Student: What surface does this nanobody cover on its target, a bacterial PIN domain-containing protein?
Target: MNLFFDTSALVKYFHIEEGTEQVTALIHDSDHEVWILGLARTEFISALFKKYRTRVIDSEQLDLAIAGFEVEYTTFNVEPLSPSVTREAEELLKKYGKYEGLRTLDALHLGGFRLLADEGWVFVSADEVLCNTARLEGFKVINPCSQNESSN
Starting nanobody: QVQLVESGGGSVQAGGSLRLSCAASGSTSNLRTMGWFRQAPGKEREGVAALFTAVDKTYYADSVKGRFTVSLDNAKNTVYLQMNSLKPEDTALYYCAALGSFSPDFLPEGTGYYWGQGTQVTVSA

In silico complex, binder last:
């Protein structure tokens, strides 16, 4: 199964928080292929520095997280941020910018997914607003944080 | 699934040394973080030391830096904690822990940890 992660879901593999167990299980399943947009690398680094500034992690932990990401990055399928991805994102913004509040970075991830996705592909995001927009577009979605009410 | 079995706990006088062992068995190839937590009576469980296997790096809590050393024997899937210059405040139940994820903060409130049963360390004045 092909799983396309945005940065909000991907970060959970590299920092323990809500959704880490579910993201880890998805990535470790040998029947799964992990996909990211190349922009996710830049966003991941930005997100880690935010965690440092807000004192969630210290400097040593920041350096470890970056080193770990660089090792794991070699195992992911990476879609480049291309002009075609940008055009997909613009179409999605025209469709969902007014009422759903879709913004640039989210539209790039969803646009990159729309460009690649075939039947059975799943968009993985911890941002429920983005997940709802993806569902409106007709995509299969996993939110690693939304299943905590289910006991089965 | 992963099972963790600790050993090596005991009683020592202040200034002494102990070496804890944690043997991992089962599906260990996906583990990314291994290490040690401790819980003193009346206190919350806290991270002590961790080894990040993919990058071969370690992390130590400030209270143990320079005194404790964590290491891994890959051939035996065994993590060690060498504890030197022990103090009475090091008295706690010590737990081995492992994760399939890469967690530099190594905090006990996260989900997805595999835990050992714990081994008691008592340091007398």

Tutor: A patch of helices and adjoining loops, with hydrophobic, polar and acidic side chains. Numbering runs sequentially along each chain, with no antibody scheme. None of these binders has been made or tested, so structures and binding effects alike are predictions.

Student: The first round is Y113F. In CDR3, the binder's Tyr113 rests against the target's Ile16. What happens?

Tutor: Predicted binding is reduced, and the variant has no reliable docked position. The hydroxyl may matter, though the original contacts don't show why. The starting design stays as the baseline, the best so far.

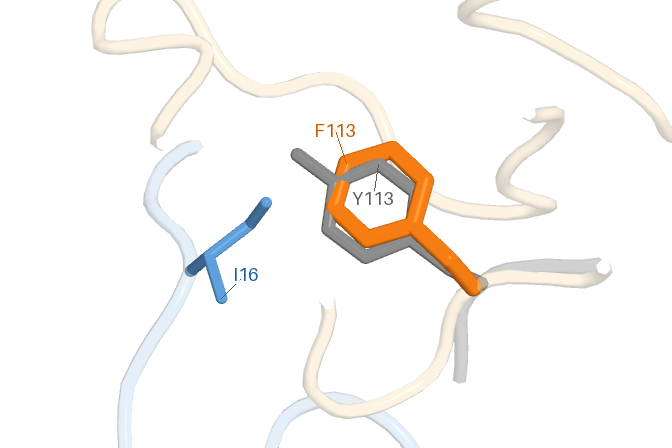
Y113F beside target Ile16, with the old side chain gray, the new one orange and target residues blue. Throughout, dashed lines are the polar contacts of just the one model drawn; the text counts only contacts that most of the models share.

Student: What about V55N in CDR2, where valine touches the target's Ala67 and Val71?

Tutor: This replacement reduces predicted binding and leaves the pose uncertain. A polar amide probably suits that hydrophobic spot poorly, so valine stays.

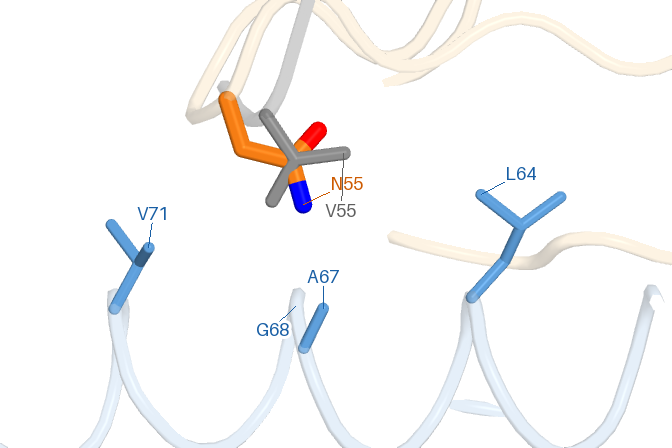
V55N with target Leu64, Ala67, Gly68 and Val71.

Student: And G100L? The backbone of this CDR3 glycine hydrogen-bonds to the target's His28.

Tutor: Predicted binding is essentially unchanged. Leucine keeps the same bond, which needs no particular side chain. The baseline retains glycine.

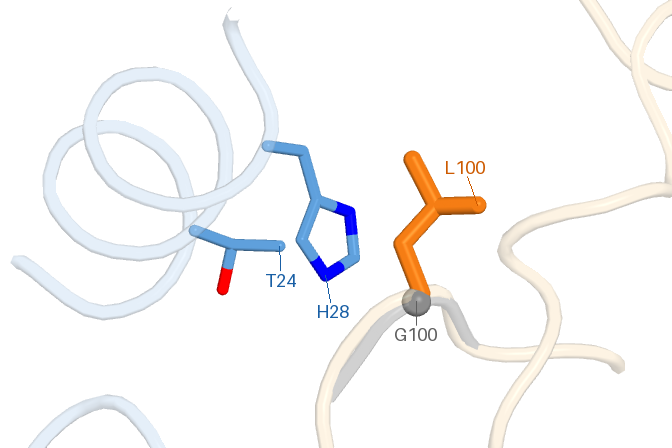
G100L near target Thr24 and His28.

Student: Next is D105N in CDR3. The aspartate hydrogen-bonds to the target's His15 and, through its backbone, to Gln61.

Tutor: Predicted binding is improved, and this becomes the baseline. Asn105 lies against the target's His15 and Ile16 and hydrogen-bonds to the Ile16 backbone. Unlike a charged aspartate, an amide can donate a hydrogen bond, which may suit this loop.

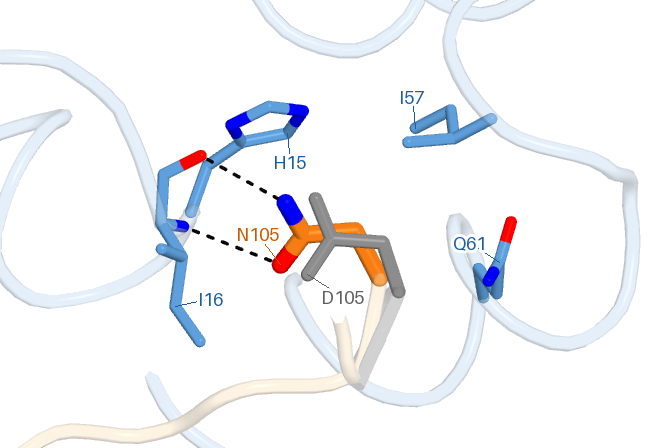
D105N with target His15, Ile16, Ile57 and Gln61.

Student: How does F102N fare? This CDR3 phenylalanine contacts the target's Phe14 and Gly68, and forms a backbone-to-backbone hydrogen bond with Tyr13.

Tutor: Predicted binding is sharply reduced, with no dependable pose. Asparagine has the same backbone groups, so the likely loss is the large hydrophobic ring bridging two target helices. Phenylalanine stays.

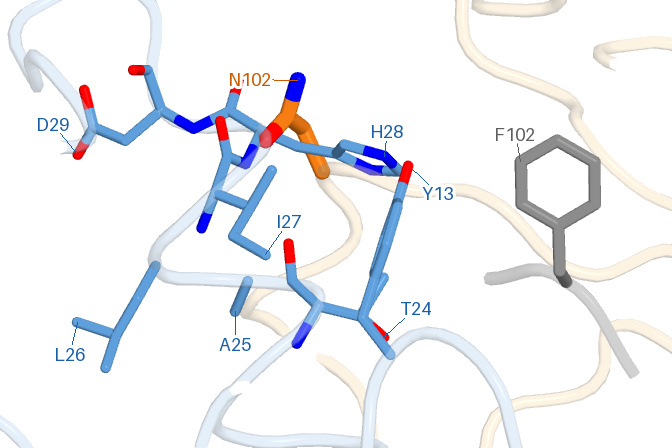
F102N laid onto the earlier design's pose, with target residues including Tyr13, Thr24 and His28.

Student: What of S103A, whose serine sits against the target's Ile16?

Tutor: It improves predicted binding and joins the baseline. Alanine keeps that contact, and a methyl group is plausibly a better neighbor for isoleucine than a hydroxyl is.

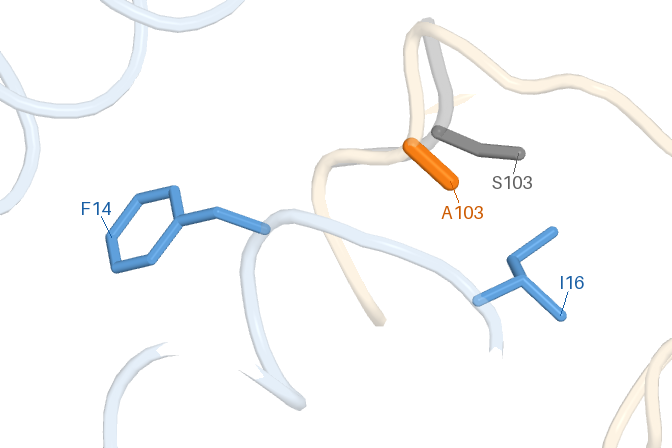
S103A beside target Phe14 and Ile16.

Student: Now G100P+Y113L. The backbone of Gly100 bonds to the target's Tyr13 and His28, while Tyr113 meets Ile16.

Tutor: Predicted binding is greatly reduced, so neither is kept. Pro100 touches the target's Thr24 and holds the His28 bond, but loses the one to Tyr13, perhaps because proline has no backbone NH. Leu113 makes no lasting contact. Either replacement could be responsible.

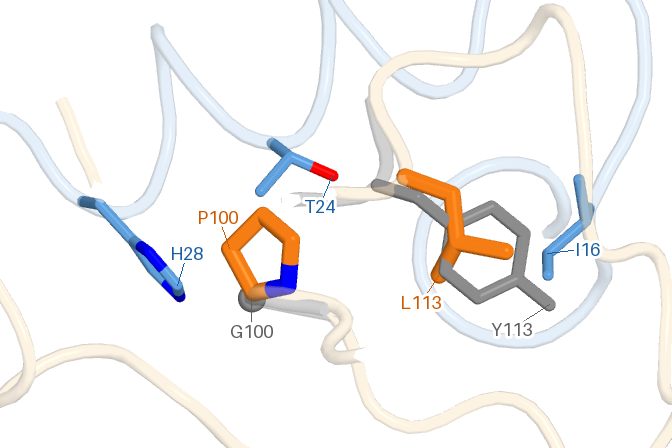
G100P+Y113L with target Ile16, Thr24 and His28.

Student: Then comes N30Y+R32S+P104L+G112L. In CDR1, Asn30 touches the target's His28 and Arg32 forms a salt bridge with Glu72. In CDR3, Pro104 rests on the target's Gln61, Leu64 and Ala65, its backbone bonding to Gln61, and Gly112 grazes Glu21.

Tutor: The combination reduces predicted binding severely and is dropped. No trustworthy arrangement emerges. Serine cannot make the salt bridge, and the larger side chains might crowd the interface, but their effects can't be separated.

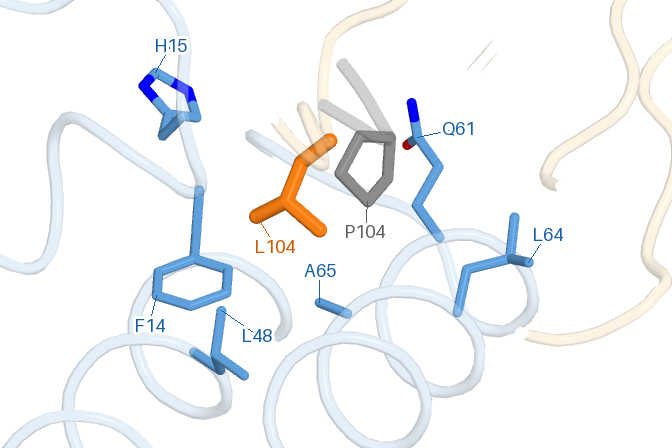
P104L with target Phe14, His15, Gln61, Leu64 and Ala65.

Student: And T58F+P104N? The binder's Thr58 only skims the target's Glu60 and Leu64, and Pro104 sits as before.

Tutor: Predicted binding is much reduced, the docking is uncertain, and the baseline stands. Asparagine may be too polar beside the target's Leu64 and Ala65, though the added phenylalanine could also be at fault.

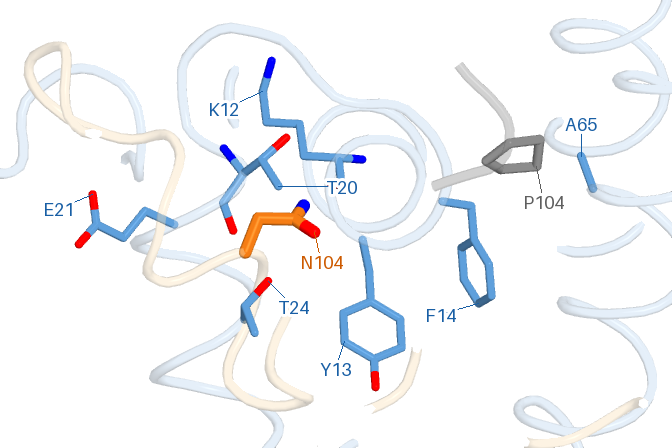
P104N laid onto the earlier design's pose, with target residues including Tyr13, Phe14 and Ala65.

Student: What does Y59R+T111E do? Tyr59 in CDR2 hydrogen-bonds to the target's Asp58 and lies along Glu60, Gln61 and Leu64. Thr111 in CDR3 hardly reaches the target's Glu21.

Tutor: Predicted binding is improved, and both enter the baseline. Arg59 forms salt bridges with the target's Asp58 and Glu60 and still touches Gln61, while Glu111 only brushes Ile16. Elsewhere, the binder's Arg32 gains a hydrogen bond to Tyr13, its Val55 leaves Val71, and its Lys65 loses a salt bridge with Glu60. Charge pairing is a plausible cause, though this round doesn't isolate it.

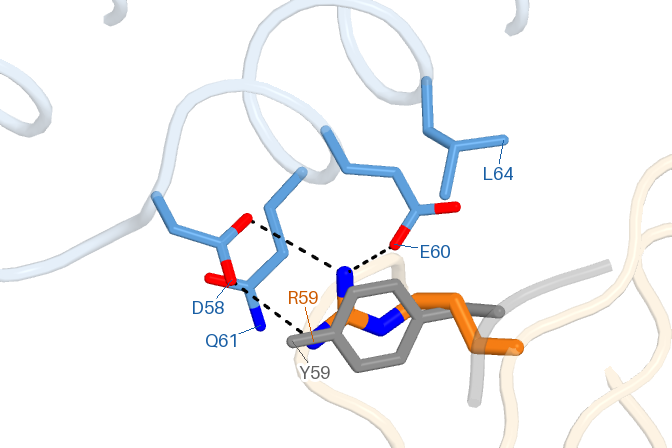
Y59R with target Asp58, Glu60, Gln61 and Leu64.

Student: Consider N30R+G100L+S101A+P104V. Asn30 touches the target's His28, Gly100 bonds to Tyr13 and His28, Ser101 contacts Tyr13 and Thr24, and Pro104 rests on Gln61, Leu64 and Ala65.

Tutor: With these, predicted binding is about the same, so the baseline holds. Arg30 hydrogen-bonds to the target's His28 and the backbones of Ile27 and His28. Leu100 adds packing on Thr24 and His28, Ala101 keeps serine's contacts, and Val104 adds a backbone bond with Phe14. However, the binder's Arg32 loses its Tyr13 bond, and its Glu111 sits near the like-charged Glu21. Gains and losses may cancel.

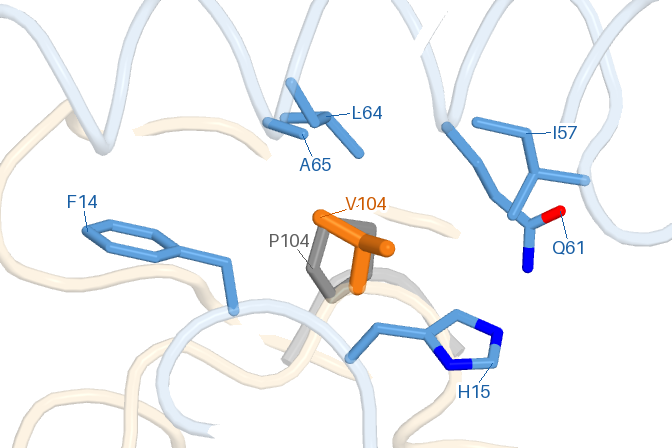
P104V with target Phe14, His15, Gln61, Leu64 and Ala65.

Student: What about R59Y alone? The arginine pairs with the target's Asp58 and Glu60 and touches Gln61.

Tutor: Predicted binding is reduced, so arginine stays. Tyrosine lies along the target's Glu60, Gln61 and Leu64 without the salt bridges. The binder's Phe102 also loses contact with Leu64, and its Glu111 lies close to Glu21. In this setting, positive charge seems to help at position 59.

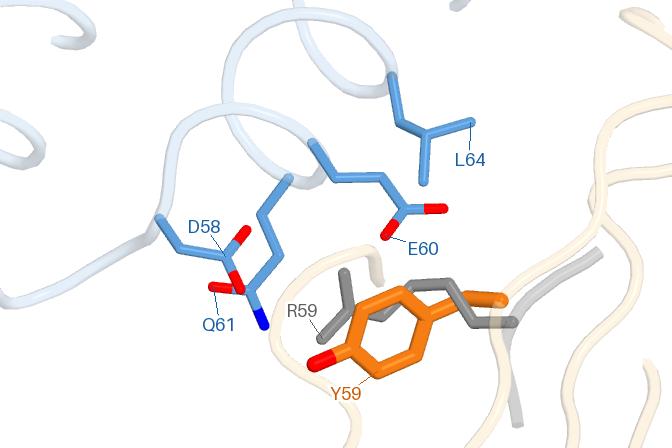
R59Y with target Asp58, Glu60, Gln61 and Leu64.

Student: And A54I+V55I+R59Y+S101A? In CDR2, Ala54 scarcely reaches the target's Val71, Val55 touches Ala67, and Arg59 has its salt bridges. Ser101 contacts the target's Tyr13 and Thr24.

Tutor: Together they improve predicted binding and form the new baseline. Ile54 packs against the target's Val71 and Glu72, Ile55 stays on Ala67, and Ala101 stays on Tyr13. Tyr59 hydrogen-bonds to Asp58 and covers Glu60, Gln61 and Leu64. Since R59Y alone is unfavorable, the other replacements presumably compensate, perhaps through fuller hydrophobic coverage of the helix.

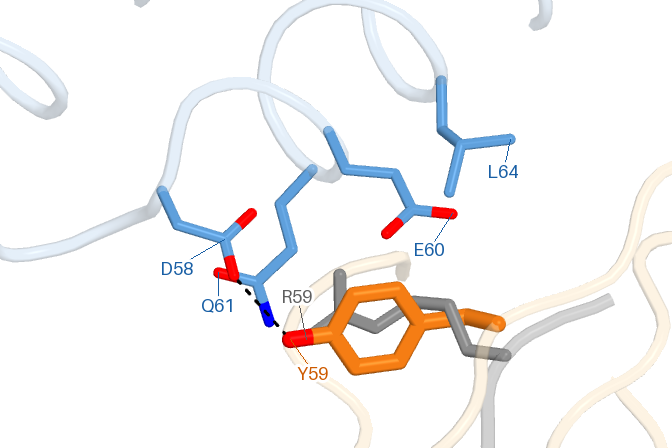
R59Y with target Asp58, Glu60, Gln61 and Leu64.

Student: How about A101H+N105S? Ala101 touches the target's Tyr13. Asn105 nestles against His15 and Ile16, hydrogen-bonding to His15 and the Ile16 backbone.

Tutor: Predicted binding is strongly reduced, and no convincing pose remains. Histidine may be too bulky, or serine too short to reproduce the amide's bonds. Neither is carried forward.

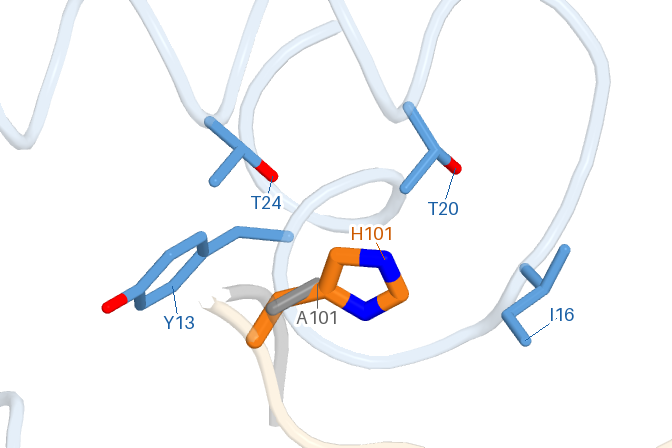
A101H with target Tyr13, Ile16, Thr20 and Thr24.

Student: Next is P104V+P108E. Pro104 still rests on the target's Gln61, Leu64 and Ala65, with its backbone bond to Gln61. Pro108, also in CDR3, has no consistent contact.

Tutor: Predicted binding is improved, and the baseline takes both. Val104 preserves those contacts and adds a backbone-to-backbone bond with the target's Phe14, while Glu108 just grazes Val56. Valine supplies the NH that proline lacks, a likely benefit. Still, the same bond appeared earlier without a net gain, so Glu108 may contribute.

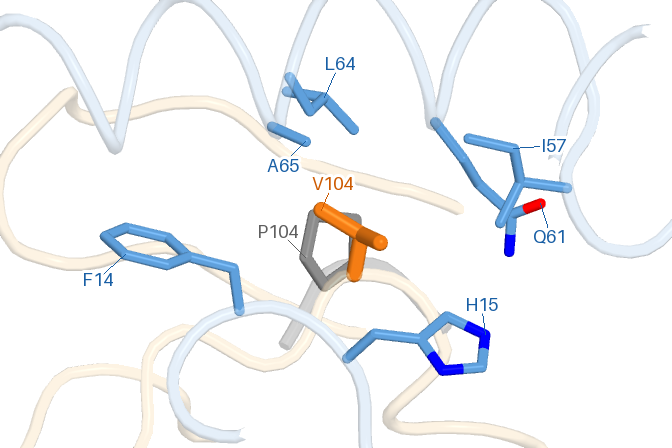
P104V with target Phe14, His15, Gln61, Leu64 and Ala65.

Student: What does G100L do on this baseline, where glycine only lightly touches the target's Tyr13, Thr24 and His28?

Tutor: It leaves predicted binding practically unchanged, so glycine stays. Leu100 makes backbone bonds to the target's Tyr13 and His28 and lies against Thr24 and His28, and the binder's Phe102 gains packing on Tyr13. The contacts don't explain why this brings no benefit.

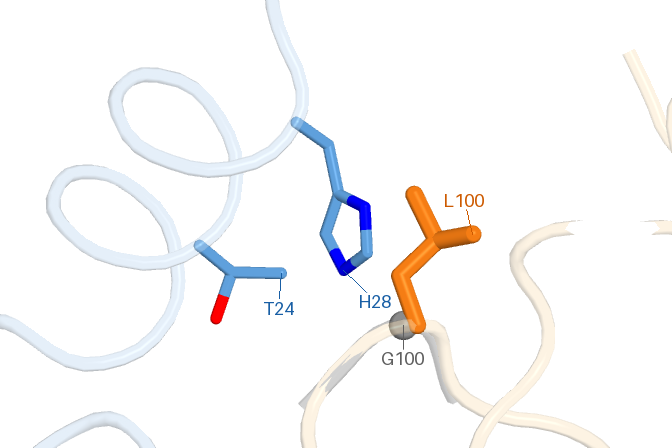
G100L near target Thr24 and His28.

Student: Which design is best overall?

Tutor: The one carrying A54I+V55I+S101A+S103A+P104V+D105N+P108E+T111E. Its predicted binding is greatly improved over the start, and its modelled interface is confident.
Final nanobody: QVQLVESGGGSVQAGGSLRLSCAASGSTSNLRTMGWFRQAPGKEREGVAALFTIIDKTYYADSVKGRFTVSLDNAKNTVYLQMNSLKPEDTALYYCAALGAFAVNFLEEGEGYYWGQGTQVTVSA

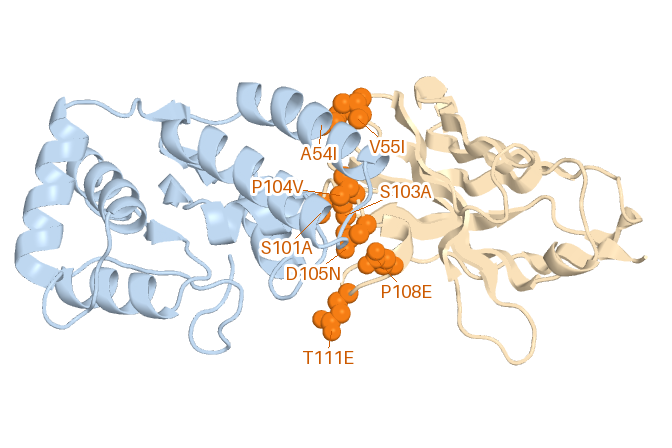
The final complex, with the target pale blue, the binder pale orange and side chains that differ from the start as orange spheres.

Student: So what does this target want from a binder?

Tutor: The predictions favor a CDR3 that combines hydrophobic packing with backbone hydrogen bonds to the target's Tyr13 to Ile16 stretch. That means phenylalanine at binder position 102, alanine at 103, asparagine at 105 and tyrosine at 113. A small residue at 101 and valine at 104 also fit, although neither is examined alone.

In CDR2, they favor hydrophobic side chains at 54 and 55, facing the target's Ala67 and Val71. Position 59 meets the target's acidic Asp58 and Glu60: arginine is preferred in the direct comparison, but tyrosine serves in the best design. That design also keeps the salt bridge from its Arg32 to the target's Glu72.

They argue against asparagine at binder positions 55 and 102 and against removing the hydroxyl at 113. Proline at 100, histidine at 101, leucine or asparagine at 104 and serine at 105 are suspect, but appear only in combinations. Leucine at 100 can add contacts, yet offers no predicted gain in binding.